Fv variants against muconolactone delta-isomerase

The target is muconolactone delta-isomerase from Actinomycetes: MREFLVEITTSVPEGTSQDEIEERRAAEAVRARELAAAGHLARLWRPVGEKRSIGVWRAADERELHEKVLDTLPLRPWMTARVTALEPHPNDPGPA

The starting antibody Fv, numbered sequentially along each chain, is: VH: EVQLQQSGTVLARPGASVKMSCEASGYTFTDYAIHWLKKRPGQGLEWIGTIYPDVGFVSYNQRFKGKAKLTAVTSTSTAYMELSSLTNEDSAVYYCTRLLLVIVNSDEDNYWGQGTTLTVSS VL: DIQMTQTTSSLSASLGDRVTISCRASQDLSSYLTWYQQKPDGTVKLLIYYSDELKSGVPSRFSGSGSGTDYSLTISNLEQEDVANYFCQQGDYLRWTFGGGTKLEIK

Here is the predicted structure of the unmutated complex.
């Protein structure tokens, strides 16, 4: 699988009920774990003090990343994502 | 291996309540949701609701609100469903499952309990 | 709720036959459609996901097709082990619904 840097900003639409917000967030946490177990989500961080995420995601190509990984996230309708394809750097200290 | 072990057959009278269990093993219980399904003869499966054990949130099918109550005990990795005010319409096989929210990859698996049969009779 | 309809509730065929089981949705599923096999002993096995993708370890004589609201499962070269109930599921984020199932029997 190829690796991608994915930056995600989530913006909840005005007027969304608290029940829908709680439901989608609960489902998101489960879906993220499903995707991690399947090898699609490798790492996920939140920049300190910001309401967005930065992560390393894996898929066969960018099409699969969108169609079978990112678009399956319960929060996807509220997300804006920026995808940067990655390749190994010769000075990468990992894996050990 | 992932397993969902359900409690045994229940015989009940109309108006009673019953509580059935689903013991999960082979994975981290709080990492996944548990989904409850109803199967009556001659009918398709019905989704009753979903419990997210990590946060305790429950999503119910509107048709089962007030009928079903979903809970979980994380220390024993066990989900429970209580059905109240039983009628003949509640006679069914009930499954607990660990279904993926969206199935789009071959490495993703769904797991089903063996089912609990409930018979409601006068 | 998305209604899933399998109009054929039972199907009888001969060994070696090719059969097609249909599933219709009340709205576009965007290919988020799964096919299951439930054997007579009650065990449930995933066959096809994302409308036409074969689960690892499932024989290639099973195939899925369709898009939008109309989907099909095809079983080629029927074998005795294929005696089962086949049902579809839509799985687009919560509120899952299922087809009523099609029982396949061998003559």
């Amino acid at each position: 699988m190829r690796e991608f840097l994915v930056e995600i900003t989530t913006s909840v639409p005005e007027g969304t009920s608290q029940d829908e917000i709680e439901e989608r967030r609960a489902a998101e946490a489960v879906r993220a774990r499903e995707l991690a177990a399947a090898g699609h989500l490798a790492r996920l961080w939140r920049p300190v003090g910001e309401k967005r995420s930065i992560g390393v995601w894996r898929a066969a190509d960018e099409r699969e990343l969108h169609e079978k990984v990112l678009d399956t996230l319960p929060l996807r309708p509220w997300m804006t994502a920026r995808v940067t394809a990655l390749e190994p750097h010769p000075n990468d200290p990992g894996p050990a | 291996e992932v397993q969902l072990q359900q409690s045994g057959t229940v015989l009940a009278r109309p108006g009673a309540s019953v509580k059935m269990s689903c013991e999960a093993s082979g994975y981290t219980f709080t990492d996944y949701a548990i989904h409850w399904l109803k199967k009556r003869p001659g009918q398709g499966l019905e989704w009753i609701g979903t419990i997210y054990p990590d946060v305790g949130f429950v999503s119910y099918n509107q048709r089962f609100k007030g009928k079903a109550k979903l809970t979980a005990v994380t220390s024993t990795s066990t989900a429970y469903m209580e059905l109240s005010s039983l009628t003949n319409e509640d006679s069914a096989v009930y499954y607990c499952t660990r279904l993926l929210l969206v199935i789009v990859n071959s490495d993703e698996d769904n797991y089903w309990g063996q089912g609990t049969t409930l018979t409601v009779s006068s | 709720d998305i209604q899933m309809t399998q109009t054929t509730s039972s199907l009888s065929a001969s060994l070696g036959d090719r059969v097609t089981i249909s599933c219709r949705a009340s709205q576009d599923l965007s290919s988020y459609l799964t096919w299951y096999q439930q054997k007579p002993d009650g065990t449930v096995k995933l066959l096809i996901y994302y409308s036409d993708e074969l689960k690892s370890g499932v024989p290639s004589r099973f195939s899925g097709s369709g898009s939008g609201t109309d989907y099909s499962l095809t079983i080629s070269n029927l074998e005795q082990e294929d005696v089962a109930n086949y049902f579809c599921q839509q799985g687009d984020y919560l509120r899952w619904t299922f087809g009523g199932g099609t029982k396949l029997e061998i003559k």

All structures and effects described here come from computational prediction, not from measurement.

Heavy-chain Y52->E + light-chain Y50->L likely makes the Fv a much looser binder than the starting design, which is the first incumbent. Heavy-chain Y52, in CDR-H2, covers the target's A26, A27 and V30, and light-chain Y50, in CDR-L2, lies against the target's K68. The mutant cannot be placed reliably on the target. A charged glutamate seems a poor match for that nonpolar patch, but the two swaps come together and either could be responsible.

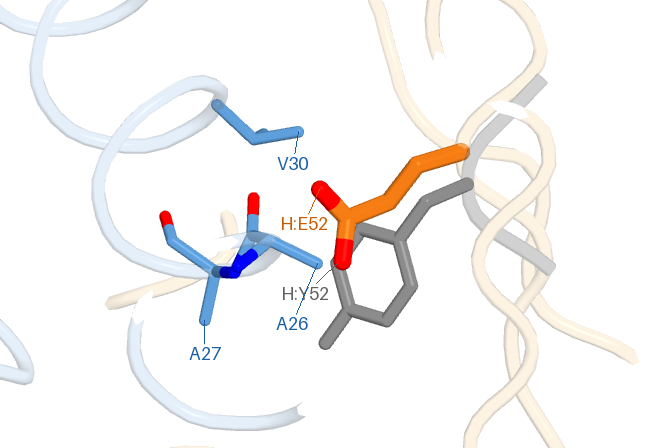
Heavy-chain Y52->E laid onto the earlier design's pose beside target A26, A27 and V30, with the old side chain gray, the new one orange and target residues blue. Throughout, dashed lines are the polar contacts of just the one model drawn; some don't hold up in repeat predictions, and the text doesn't count them.

My guess from the model is that heavy-chain V102->F leaves binding about unchanged. This CDR-H3 residue touches the target's T72 and hydrogen-bonds to its R31 through the backbone. Phenylalanine keeps both interactions and also leans on R31. There seems to be room for a ring but little reward for it, and the incumbent stays.

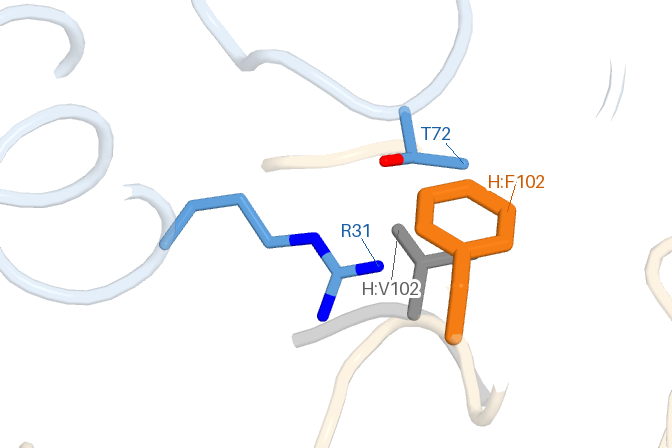
Heavy-chain V102->F with target R31 and T72.

If heavy-chain L100->Y is applied, predicted binding stays roughly flat. Leucine at this CDR-H3 position rests against the target's E34, and tyrosine does the same without adding a hydrogen bond. The contact appears not to depend on leucine's particular shape. L100 is kept.

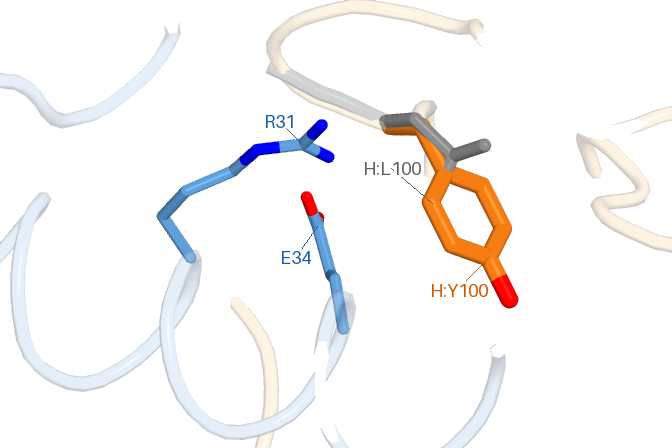
Heavy-chain L100->Y with target R31 and E34.

What is modeled next is heavy-chain D31->F, and it appears to leave binding largely unaffected. In CDR-H1, D31 sits against the target's R33 and forms a salt bridge with it. Phenylalanine keeps the contact and gives up the charge pair. A ring lying along an arginine may compensate, or the bridge may matter little while heavy-chain D54 also pairs with R33. The swap is not carried forward.

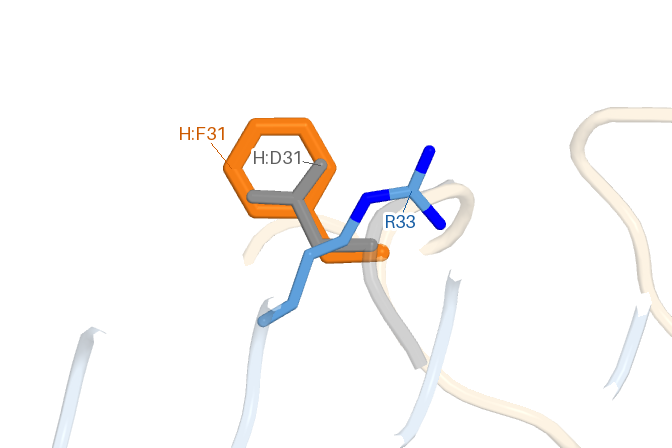
Heavy-chain D31->F with target R33.

Heavy-chain S59->Y likely gives a far looser binder than the incumbent. The small CDR-H2 serine hydrogen-bonds to the target's E23, whereas tyrosine finds no lasting partner. The whole pose shifts: heavy-chain N105 loses its hydrogen bond to the target's H40, and light-chain Y50 comes off the target's K68. Such distant losses suggest that the ring is too large for this site and displaces the Fv. Serine stays.

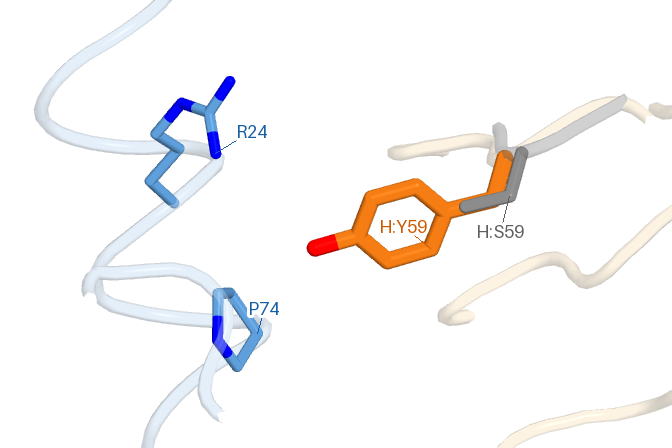
Heavy-chain S59->Y with target R24 and P74, the old binder laid onto the new pose.

I expect that light-chain R95->N greatly weakens binding. R95, in CDR-L3, forms a salt bridge with the target's E23, and the shorter, neutral asparagine makes no consistent contact. Heavy-chain L101 also slips off the target's A27 and R31 and loses its backbone hydrogen bond to E34. Light-chain E53 settles closer against the target's K68, which does not make up the difference. The arginine may help seat the neighboring CDR-H3 as well as supply a charge, and it is retained.

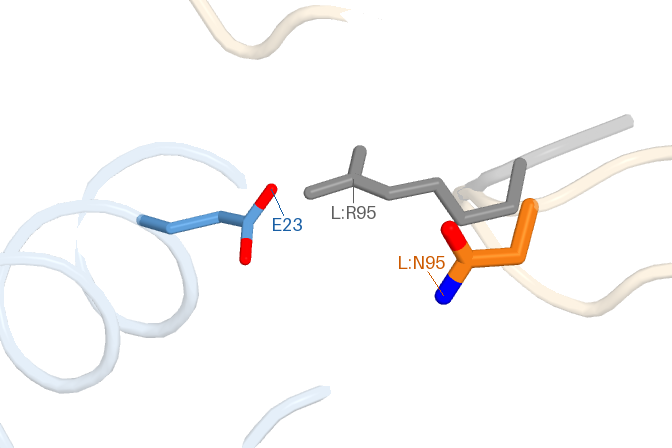
Light-chain R95->N with target E23.

With heavy-chain L100->R + V102->F applied, binding is predicted to stay about level. R100 lies against the target's E34 as leucine does, with no salt bridge despite the opposite charges. F102 still touches the target's T72 but loses the backbone hydrogen bond to R31 that it keeps as a single swap. Between them, heavy-chain L101 gains contact with the target's P74 and loses its backbone hydrogen bond to E34. The loop seems to rearrange without net benefit, so the incumbent stands.

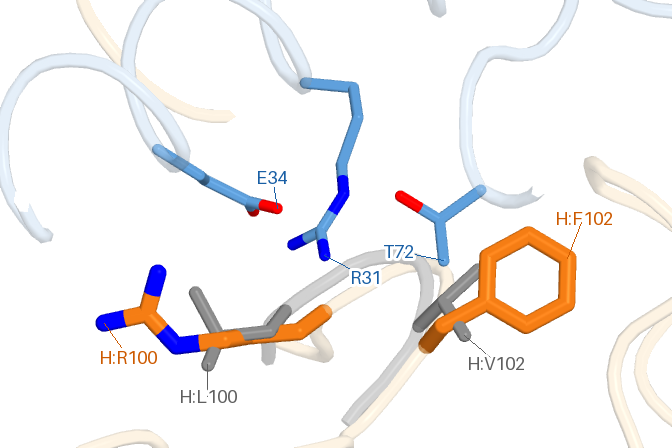
Heavy-chain L100->R + V102->F with target R31, E34 and T72.

The model of light-chain E53->W appears to impair binding severely. The CDR-L2 glutamate forms a salt bridge with the target's K68. Tryptophan touches that lysine but cannot balance its charge, and heavy-chain N105 loses its hydrogen bond to the target's H40. I infer that K68 is better served here by an acid than by a large aromatic surface. The mutant is dropped.

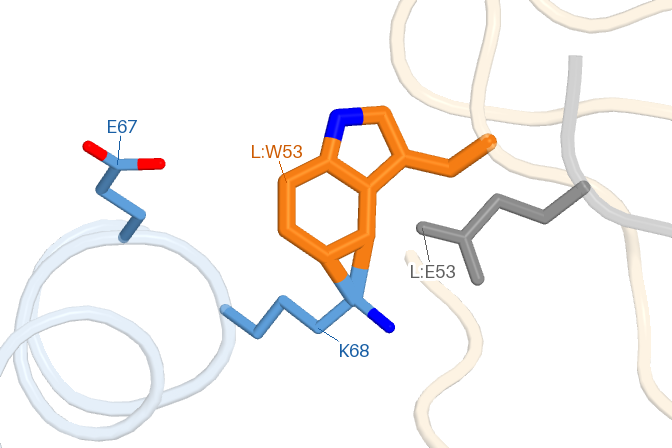
Light-chain E53->W with target E67 and K68.

Heavy-chain D54->L + light-chain R95->P likely makes the Fv much looser than the incumbent. The swaps remove the salt bridges from heavy-chain D54 to the target's R33 and from light-chain R95 to its E23, and no dependable pose emerges. Given the asparagine result, losing R95 could be enough, and proline may also distort CDR-L3. The cost of D54->L cannot be separated out, and neither swap is kept.

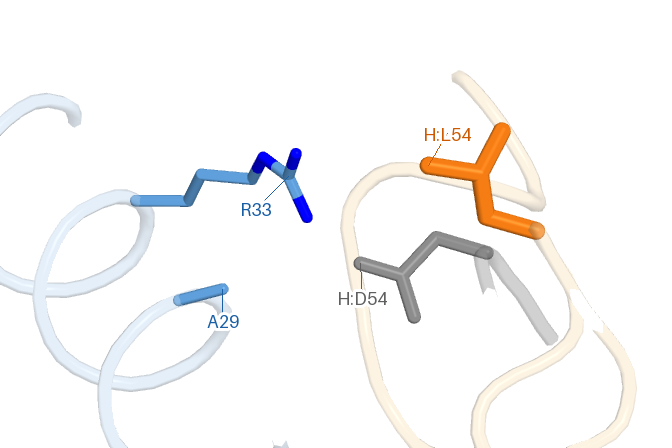
Heavy-chain D54->L laid onto the earlier design's pose beside target A29 and R33.

My guess is that heavy-chain Y32->H + L99->S weakens modeled binding by a wide margin. In CDR-H1, Y32 rests on the target's E34, and histidine replaces that contact with a hydrogen bond. Position 99, at the base of CDR-H3, only grazes E34 as either leucine or serine. These contacts do not explain so large a drop. The smaller, more polar residues may support the loops less well, but I cannot say which matters. The incumbent remains.

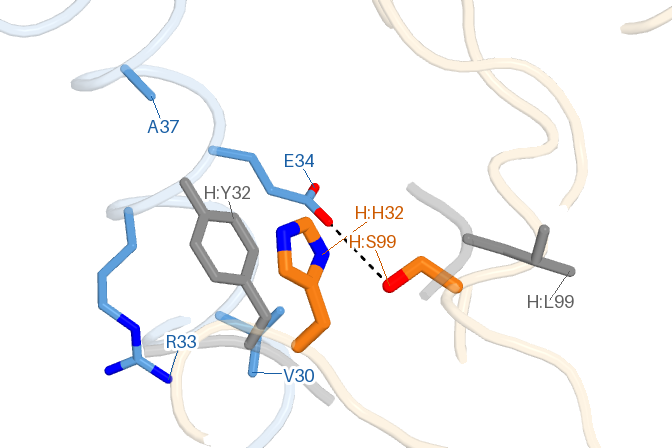
Heavy-chain Y32->H + L99->S with target V30, R33, E34 and A37.

If heavy-chain F57->S is applied, predicted binding falls sharply. The CDR-H2 phenylalanine lies across the target's E22 and E23, and with serine the model no longer settles on a trustworthy complex. Glutamates have nonpolar stems beneath their charged tips, and the ring probably covers these in a way that serine cannot. F57 is kept.

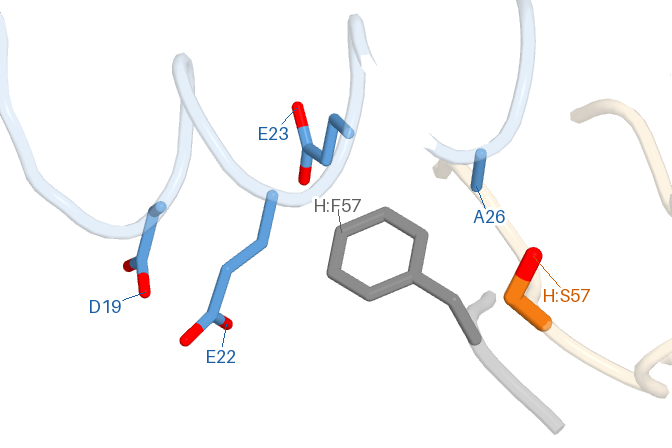
Heavy-chain F57->S with target D19, E22, E23 and A26.

The next case modeled is light-chain E53->D, and it appears to enhance binding. Aspartate keeps the salt bridge to the target's K68, so the contacts alone do not account for the gain. With one less methylene, it may hold the charge in a better position or give up less freedom on binding. Either reading fits the tryptophan result, where the charge is absent. This mutant becomes the incumbent.

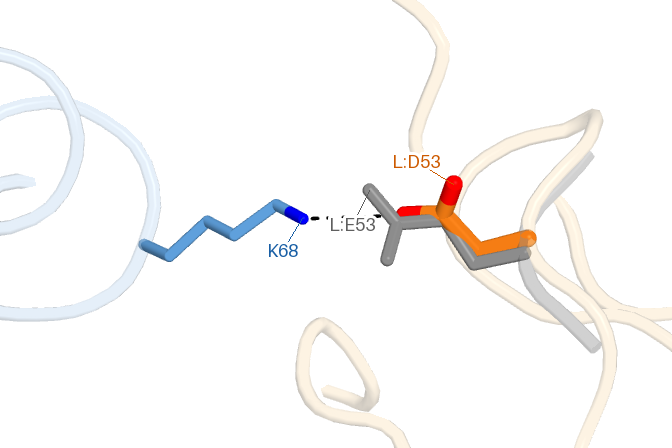
Light-chain E53->D with target K68.

Heavy-chain S59->T + L100->N is likely neither tighter nor looser than the new incumbent. Threonine stays against the target's E23 but loses serine's hydrogen bond, and N100 touches the target's E34 as leucine does. Heavy-chain D107 gains contact with the target's A38, while heavy-chain E108 comes close to the like charge of E34. Opposing effects may cancel. Still, the result suggests that tyrosine's problem at 59 is bulk more than the missing hydrogen bond. Neither swap is adopted.

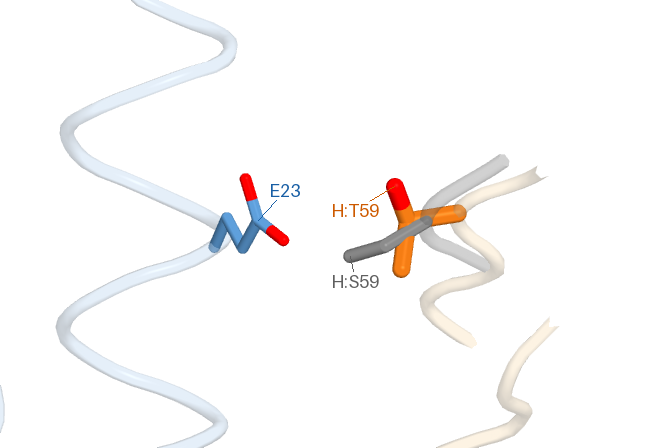
Heavy-chain S59->T with target E23.

I expect that heavy-chain L99->M + I103->P strengthens binding. Neither CDR-H3 position does much directly: M99 only brushes the target's E34, like leucine, and P103 just reaches the target's R31, where isoleucine has no stable contact. Elsewhere on the heavy chain, Y32 gains contact with the target's R33 and S106 with its A38, while D54 loses its salt bridge to R33 and V104 leaves K68 and T72. Proline may restrict the loop to a useful shape, or methionine may fit its base better, but neither is tested alone. Both swaps join light-chain D53 in the incumbent.

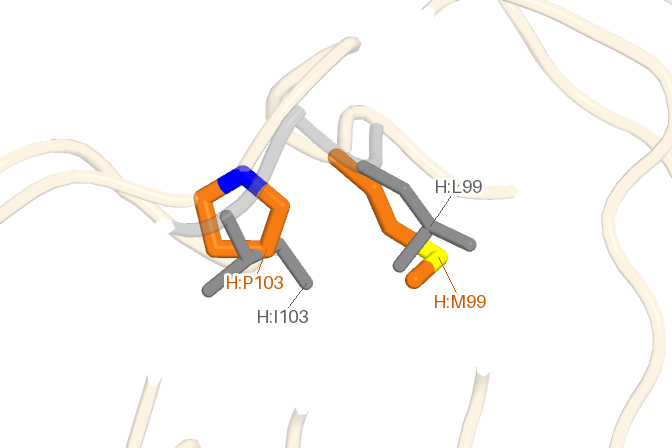
Heavy-chain L99->M + I103->P, with no target residue close enough to be drawn.

If heavy-chain F57->H + P103->Y is applied, predicted binding goes down. Histidine keeps phenylalanine's contacts with the target's E22 and E23 and adds A26. Tyrosine at 103 loses proline's light touch on the target's R31, and heavy-chain Y32 comes away from the target's R33 and E34. The cause could be a freer CDR-H3, a more polar ring at 57, or both. The incumbent is unchanged.

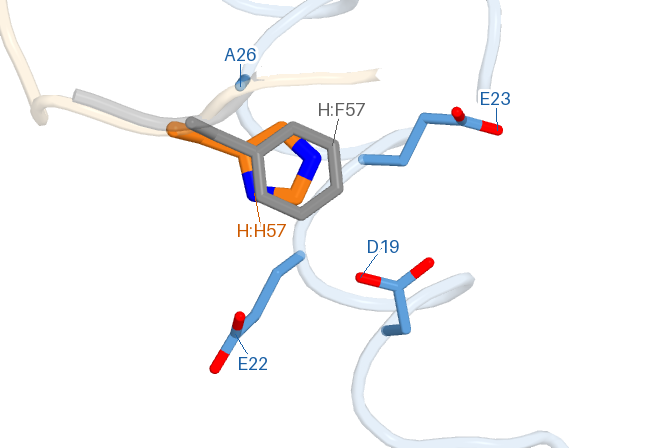
Heavy-chain F57->H with target D19, E22, E23 and A26.

The best design overall carries heavy-chain L99->M + I103->P and light-chain E53->D. It has a confidently modeled interface and is predicted to bind far better than the start: VH: EVQLQQSGTVLARPGASVKMSCEASGYTFTDYAIHWLKKRPGQGLEWIGTIYPDVGFVSYNQRFKGKAKLTAVTSTSTAYMELSSLTNEDSAVYYCTRMLLVPVNSDEDNYWGQGTTLTVSS VL: DIQMTQTTSSLSASLGDRVTISCRASQDLSSYLTWYQQKPDGTVKLLIYYSDDLKSGVPSRFSGSGSGTDYSLTISNLEQEDVANYFCQQGDYLRWTFGGGTKLEIK

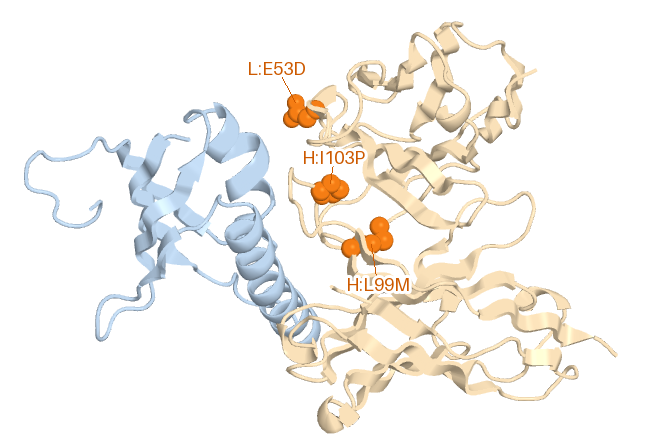
The whole final complex, with the target pale blue, the binder pale orange and the side chains that differ from the start as orange spheres.

The predictions favor a binder that covers the target's helical face from E22 to E34 with aromatic and nonpolar side chains. Heavy-chain F57 lies over E22 and E23, Y52 over A26, A27 and V30, Y32 against R33 and E34, and L101 along A27, V30, R31 and E34. Of these, only F57 is tested alone. At the target's K68, they favor an acid at light-chain 53, with aspartate ahead of glutamate. Near the target's E23, they favor a small residue at heavy-chain 59 and arginine at light-chain 95, although that arginine's salt bridge does not persist in the final model.

In CDR-H3, the favored pair is M99 with P103, probably for its effect on loop shape. Heavy-chain 31, 100 and 102 tolerate the replacements tried, but extra bulk there brings no predicted gain. The changes to avoid are shrinking heavy-chain F57 to serine, crowding heavy-chain 59, removing the charge at light-chain 53 or 95, and, less certainly, replacing the tyrosines at heavy-chain 32 and 52 or light-chain 50.